A nanobody against a CBS domain-containing protein

Let us begin with an aspartate. It sits on a loop of our target, a CBS domain-containing protein from Chromatiaceae, where all three binding loops of the starting nanobody reach it. The structures are computed, and each gain or loss in binding reflects how a prediction model scores the interface, with nothing measured.

Here is the target: MDVGAVPDILNLTQRSHPMQTVAQVLQHKGNEVWTIDPDASVLDAIGEMARKDSGALVVVEGPRVLGMISERQYARGVALMGRSSRDTRVRDIMRADGPSVTPGTDVITCMQLITEHRTRHLPVMSDKELVGLVSIGDLVAAIIVDQQHTIEQLQSFIAIATG

And here is the starting binder: QVQLQESGGGLVQAGGSLKLSCTASGLTFSLYKMGWFRQIARKKREFVASIKISTGKTNYLDSVKGRFIISRDDAKNTLYLQMNSLKPEDTAVYYCAAPERPGSTFLNREDNYWGQGTQVTVSS

We number each chain sequentially, without an antibody scheme, which makes our aspartate target Asp37. Each round changes the parent, meaning the best design so far, and is judged against it.

Round one changes binder tyrosine 32 to asparagine and proline 102 to aspartate. Tyr32, in CDR1, rests against target Asp37 and hydrogen bonds to it and to the Ala40 backbone. Pro102, in CDR3, only grazes target Asp44. Predicted binding is about the same, and the parent stays. Asn32 has no lasting contact, Asp102 remains marginal, and binder Lys52 loses its salt bridge to target Glu61. New hydrogen bonds from binder Asn108 to target Thr35 and Glu48 may compensate.

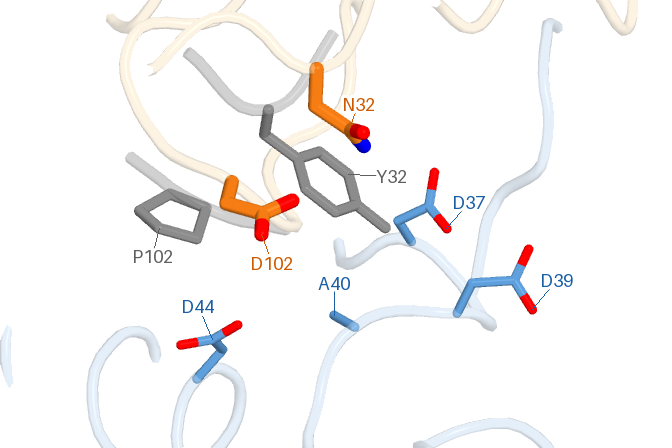
Tyrosine 32 to asparagine and proline 102 to aspartate, with old side chains gray, new ones orange, and target Asp37, Asp39, Ala40 and Asp44 blue. Throughout, dashed lines are the polar contacts of just the one model drawn; the text follows the consensus of the predictions, so the two can differ.

Round two changes tyrosine 32 to arginine, again replacing the ring that meets target Asp37 and Ala40. The variant is inferior by the score. Arginine finds no stable partner despite the nearby acids. Losing the tyrosine contacts may contribute, but cannot be the whole explanation, since round one loses them too.

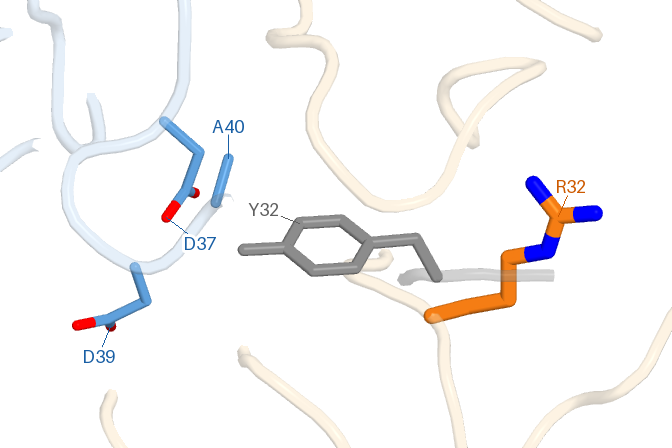
Tyrosine 32 to arginine, beside target Asp37, Asp39 and Ala40.

In round three we turn to CDR3 and change glycine 103 to histidine. The glycine makes a backbone-to-backbone hydrogen bond with target Asp37. This change is predicted to destabilize the complex greatly. The model cannot place the binder reliably, so we can only suspect that the ring is hard to accommodate in this loop.

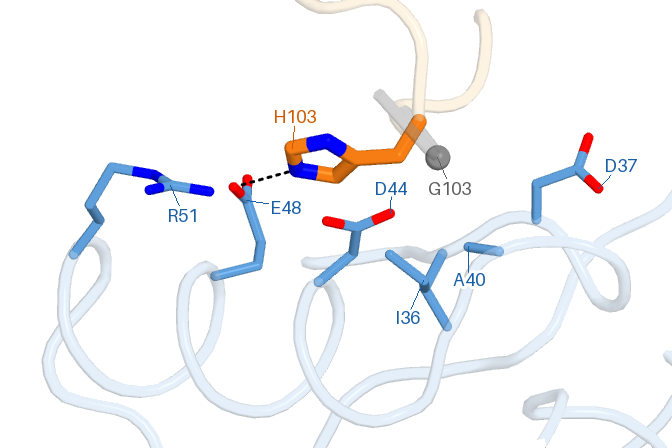
Glycine 103 to histidine, with target Ile36, Asp37, Asp44 and Glu48.

Round four changes asparagine 108 to tyrosine. This CDR3 asparagine lies against target Trp34 and hydrogen bonds to the Val33 backbone. Predicted binding is far weaker. No trustworthy arrangement of the complex emerges, though a large aromatic ring could plausibly crowd a spot that holds a small amide.

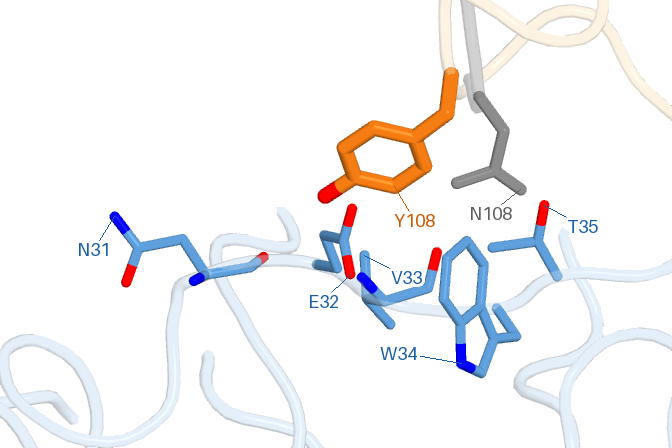
Asparagine 108 to tyrosine, laid onto the parent's pose near target Val33, Trp34 and Thr35.

Round five pairs proline 102 to isoleucine with serine 104 to tyrosine, both in CDR3. The proline brushes target Asp44, and the serine brushes Asp37 and Glu48. By the score, the result is greatly inferior. Its placement is too uncertain to read contacts from. Added bulk or the loss of proline's rigidity might distort the loop, but we cannot separate the changes.

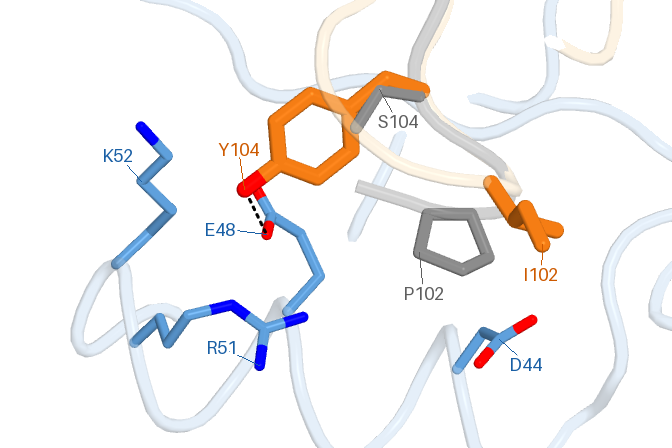
Proline 102 to isoleucine and serine 104 to tyrosine, with target Asp44, Glu48, Arg51 and Lys52.

For round six, the binder's changes are lysine 52 to histidine and asparagine 108 to valine. The CDR2 lysine forms salt bridges with target Asp37, Asp39 and Glu61, near the like charge of Arg91, while the asparagine meets target Val33 and Trp34. Together they are predicted to destabilize the complex. His52 hardly reaches target Asp39, and Val108 keeps the Trp34 packing without the hydrogen bond. Histidine is shorter than lysine and mostly neutral, so the lost salt bridges are a reasonable suspect.

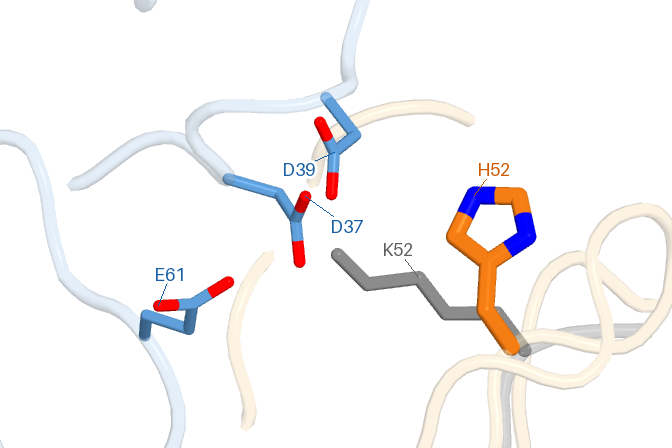
Binder lysine 52 to histidine, facing target Asp37, Asp39 and Glu61.

Round seven changes asparagine 59 to arginine and glycine 103 to arginine. Asn59, in CDR2, sits against target Gly62, and Gly103 bonds to the target's Asp37 backbone. We see much weaker predicted binding. There is no dependable pose, so the contacts cannot tell us whether one long, charged side chain or the combination is responsible.

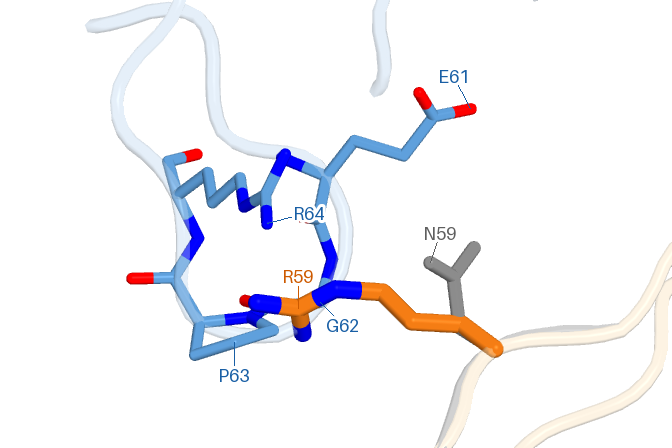
Asparagine 59 to arginine, overlaid on the parent's pose beside target Glu61, Gly62, Pro63 and Arg64.

Round eight changes proline 99 to threonine near the start of CDR3, where the proline has no persistent target contact. The change is predicted to stabilize the complex, and this variant becomes the parent. Thr99 has no such contact either. Elsewhere, binder framework residue Phe47 settles against target Pro63, while binder Lys52 gives up both its bridge to target Glu61 and its closeness to Arg91. The effect is probably indirect, perhaps because removing the proline ring lets the loop adjust.

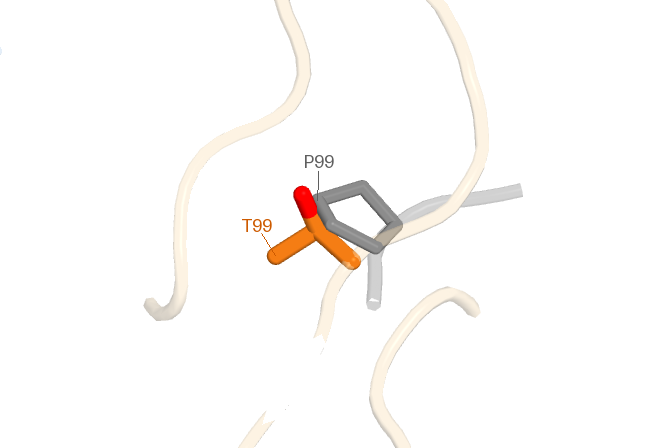
Proline 99 to threonine, with no target residue near enough to draw.

With Thr99 carried forward, round nine changes leucine 107 to aspartate. This CDR3 leucine nestles against target Thr35 and Val60. The score is essentially level, so we keep the parent. Asp107 hydrogen bonds to the side chain and backbone of target Thr35, and binder Thr105 picks up packing against target Asp37 and Val60. These gains may offset the missing leucine and a lost bridge from binder Lys52 to target Asp39.

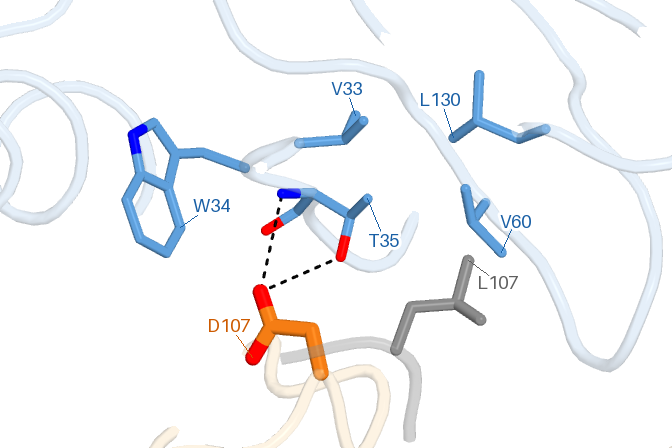
Leucine 107 to aspartate, with target Trp34, Thr35 and Val60.

Round ten changes threonine 105 to alanine. This CDR3 threonine hydrogen bonds to target Thr35 and fits against both Thr35 and Ile36. Predicted binding becomes far weaker. Alanine touches target Ile36 and Val60, but has no hydroxyl for the hydrogen bond. Binder Lys52 also loses its bridges to target Asp37 and Asp39, which suggests that the threonine helps position more of the interface than its own patch.

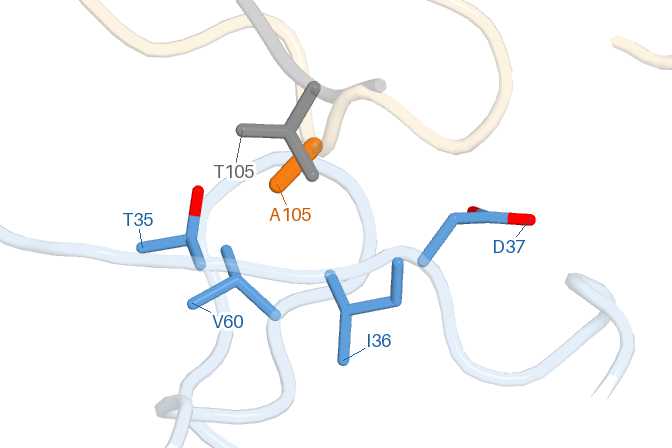
Threonine 105 to alanine, among target Thr35, Ile36, Asp37 and Val60.

Round eleven combines asparagine 59 to glycine with threonine 105 to asparagine. In this parent Asn59 leans on target Glu61, while Thr105 engages target Thr35 and Ile36. The pair is inferior by the score. Gly59 loses contact, and Asn105 bonds to the backbones of target Ile36 and Val60 while resting on Val60. Like alanine, it lacks the bond to Thr35, which may matter, although a more flexible CDR2 could also be costly.

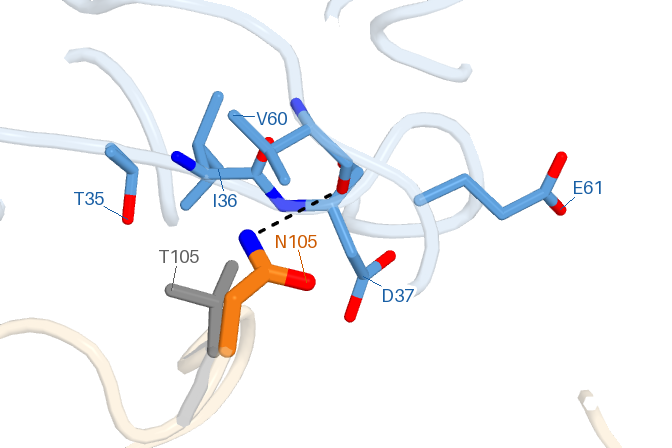
Threonine 105 to asparagine, with target Thr35, Ile36, Val60 and Glu61.

Round twelve brings glycine 103 to arginine together with leucine 107 to isoleucine. The glycine bonds to the target's Asp37 backbone, and the leucine covers target Thr35 and Val60. Predicted binding hardly moves, and the parent stands. Arg103 preserves the backbone bond, lies along target Ile36 and forms a salt bridge with Glu48, though near the positive Arg51. Ile107 retains only target Val60. So position 103 can hold a large side chain in some settings, perhaps with attraction and repulsion balancing. Round seven's result may therefore depend on Arg59 or on the different CDR3 sequence.

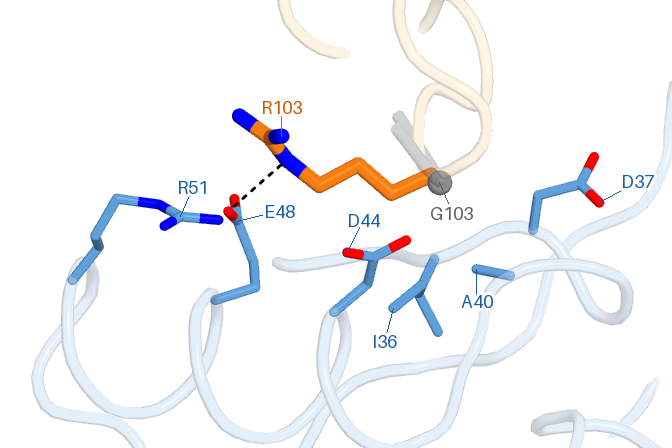
Glycine 103 to arginine, near target Ile36, Asp37, Glu48 and Arg51.

Round thirteen stays within CDR2, changing serine 54 to arginine and asparagine 59 to threonine. The serine has no regular partner, and the asparagine touches target Glu61. This variant is superior by the score and becomes the parent. Arg54 makes no lasting contact, and Thr59 still touches Glu61, but binder Leu61 now meets target Pro63 and binder Thr105 reaches target Val60. Binder Tyr32 loses its packing against target Asp37. The branched threonine may reseat this edge, or the added positive charge may suit the acidic surface; neither is tested alone.

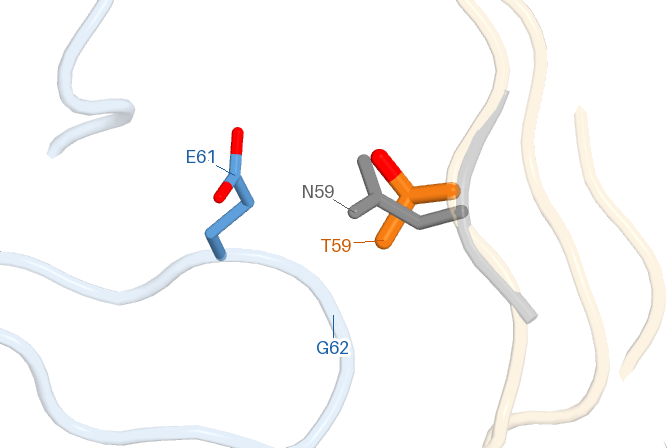
Asparagine 59 to threonine, beside target Glu61 and Gly62.

The parent now carries Arg54, Thr59 and Thr99. Round fourteen changes threonine 55 to aspartate, at a CDR2 position without a settled target contact. Predicted binding is much the same, and the change is left behind. The aspartate also finds no partner, so its charge probably lies too far away to matter.

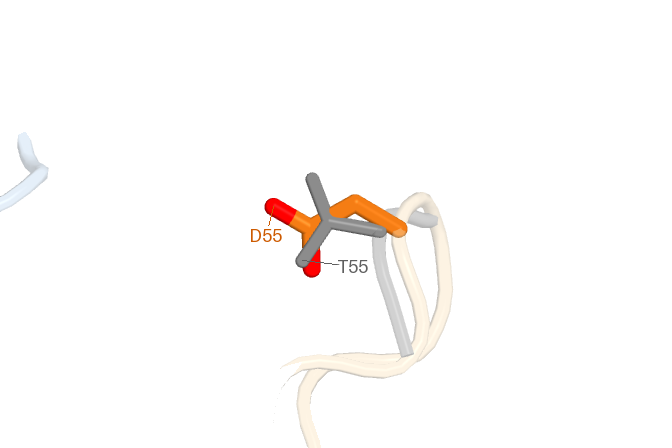
Threonine 55 to aspartate, with no target residue within drawing range.

Round fifteen tries tyrosine 32 to arginine on this parent, where the ring only skims target Asp37. The score is roughly unchanged, and the parent remains. Arg32 again goes unpartnered, and binder Arg101 stops resting on target Arg51. The contrast with round two plausibly arises because the tyrosine now has little contact to lose.

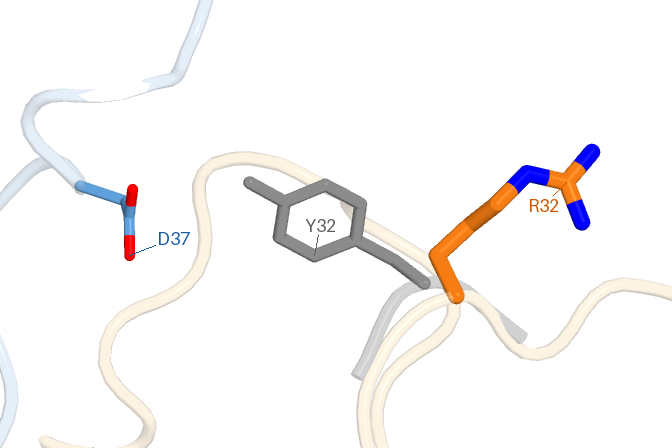
Tyrosine 32 to arginine, next to target Asp37.

Round sixteen changes lysine 57 to alanine and asparagine 108 to aspartate. The CDR2 lysine bridges to target Asp39 and Glu61, close to the positive Arg91. The asparagine now hydrogen bonds to target Thr35 and lies against Trp34. The predicted effect on stability is about neutral, so neither is kept. Ala57 loses contact, while Asp108 forms a salt bridge with the target's Lys52, near the negative Glu48. Attraction and repulsion disappear together at one position and appear together at the other, which may explain the balance.

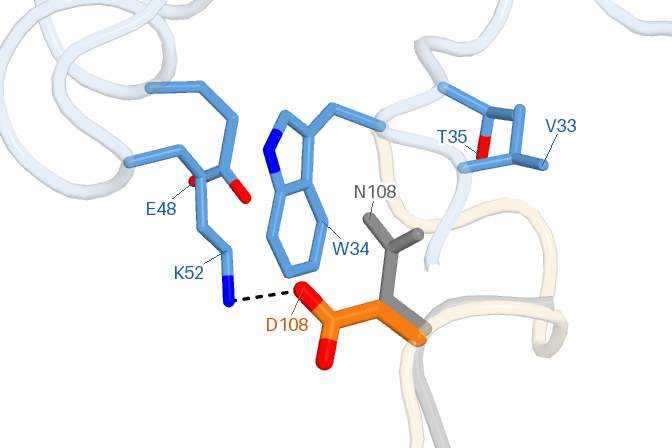
Asparagine 108 to aspartate, with target Trp34, Thr35, Glu48 and Lys52.

Round seventeen changes asparagine 108 to valine alone, replacing the amide that meets target Trp34 and Thr35. Predicted binding is comparable, and the parent holds. Valine just brushes Thr35, so the asparagine's hydrogen bonds seem dispensable here. That points toward His52 as the problem in round six, though the parents differ.

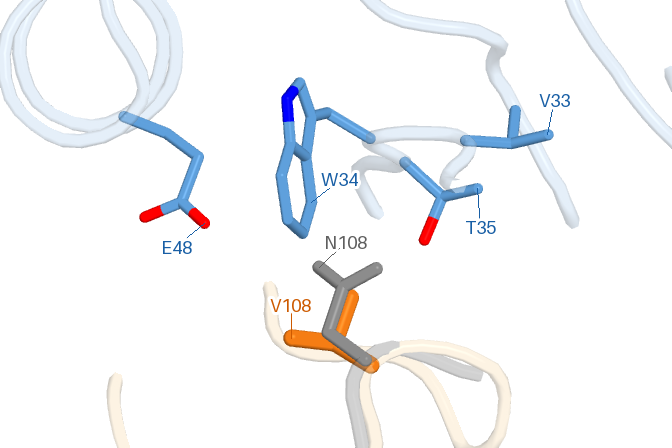
Asparagine 108 to valine, near target Val33, Trp34, Thr35 and Glu48.

The best design overall is therefore the one from round thirteen, combining serine 54 to arginine, asparagine 59 to threonine and proline 99 to threonine. Its predicted binding is far stronger than the starting design's, with moderate confidence in the modelled interface.

Here is its sequence: QVQLQESGGGLVQAGGSLKLSCTASGLTFSLYKMGWFRQIARKKREFVASIKIRTGKTTYLDSVKGRFIISRDDAKNTLYLQMNSLKPEDTAVYYCAATERPGSTFLNREDNYWGQGTQVTVSS

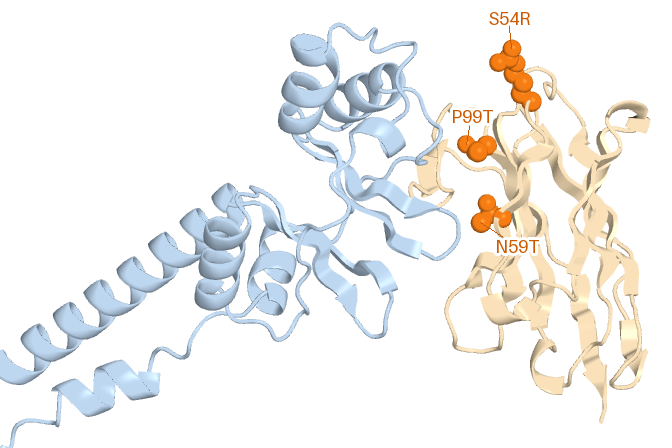
The whole final complex, with the target pale blue, the binder pale orange, and side chains that differ from the start as orange spheres.

So what does this target want? The predictions favor positive side chains facing its acidic patch: binder Lys33 and Lys52 at target Asp37, with that Lys52 also reaching Asp39. Binder Lys57 adds salt bridges, but can be spared when Asp108 comes with it. In CDR3, they favor a backbone bond from position 103 to target Asp37, and a threonine at 105 that combines a hydrogen bond to target Thr35 with close packing. Binder Phe47 and Leu61 supply nonpolar contact with target Pro63. Threonine is preferred to proline at binder position 99, and Arg54 with Thr59 is favored as a pair.

There is more freedom at binder position 107, which accepts packing or hydrogen bonding, and at 108, which accepts several compact side chains. The predictions argue against tyrosine at 108, histidine at 103 and alanine at 105. They also disfavor Ile102 with Tyr104 and, less certainly because each comes paired with another change, His52, Arg59, Gly59 and Asn105.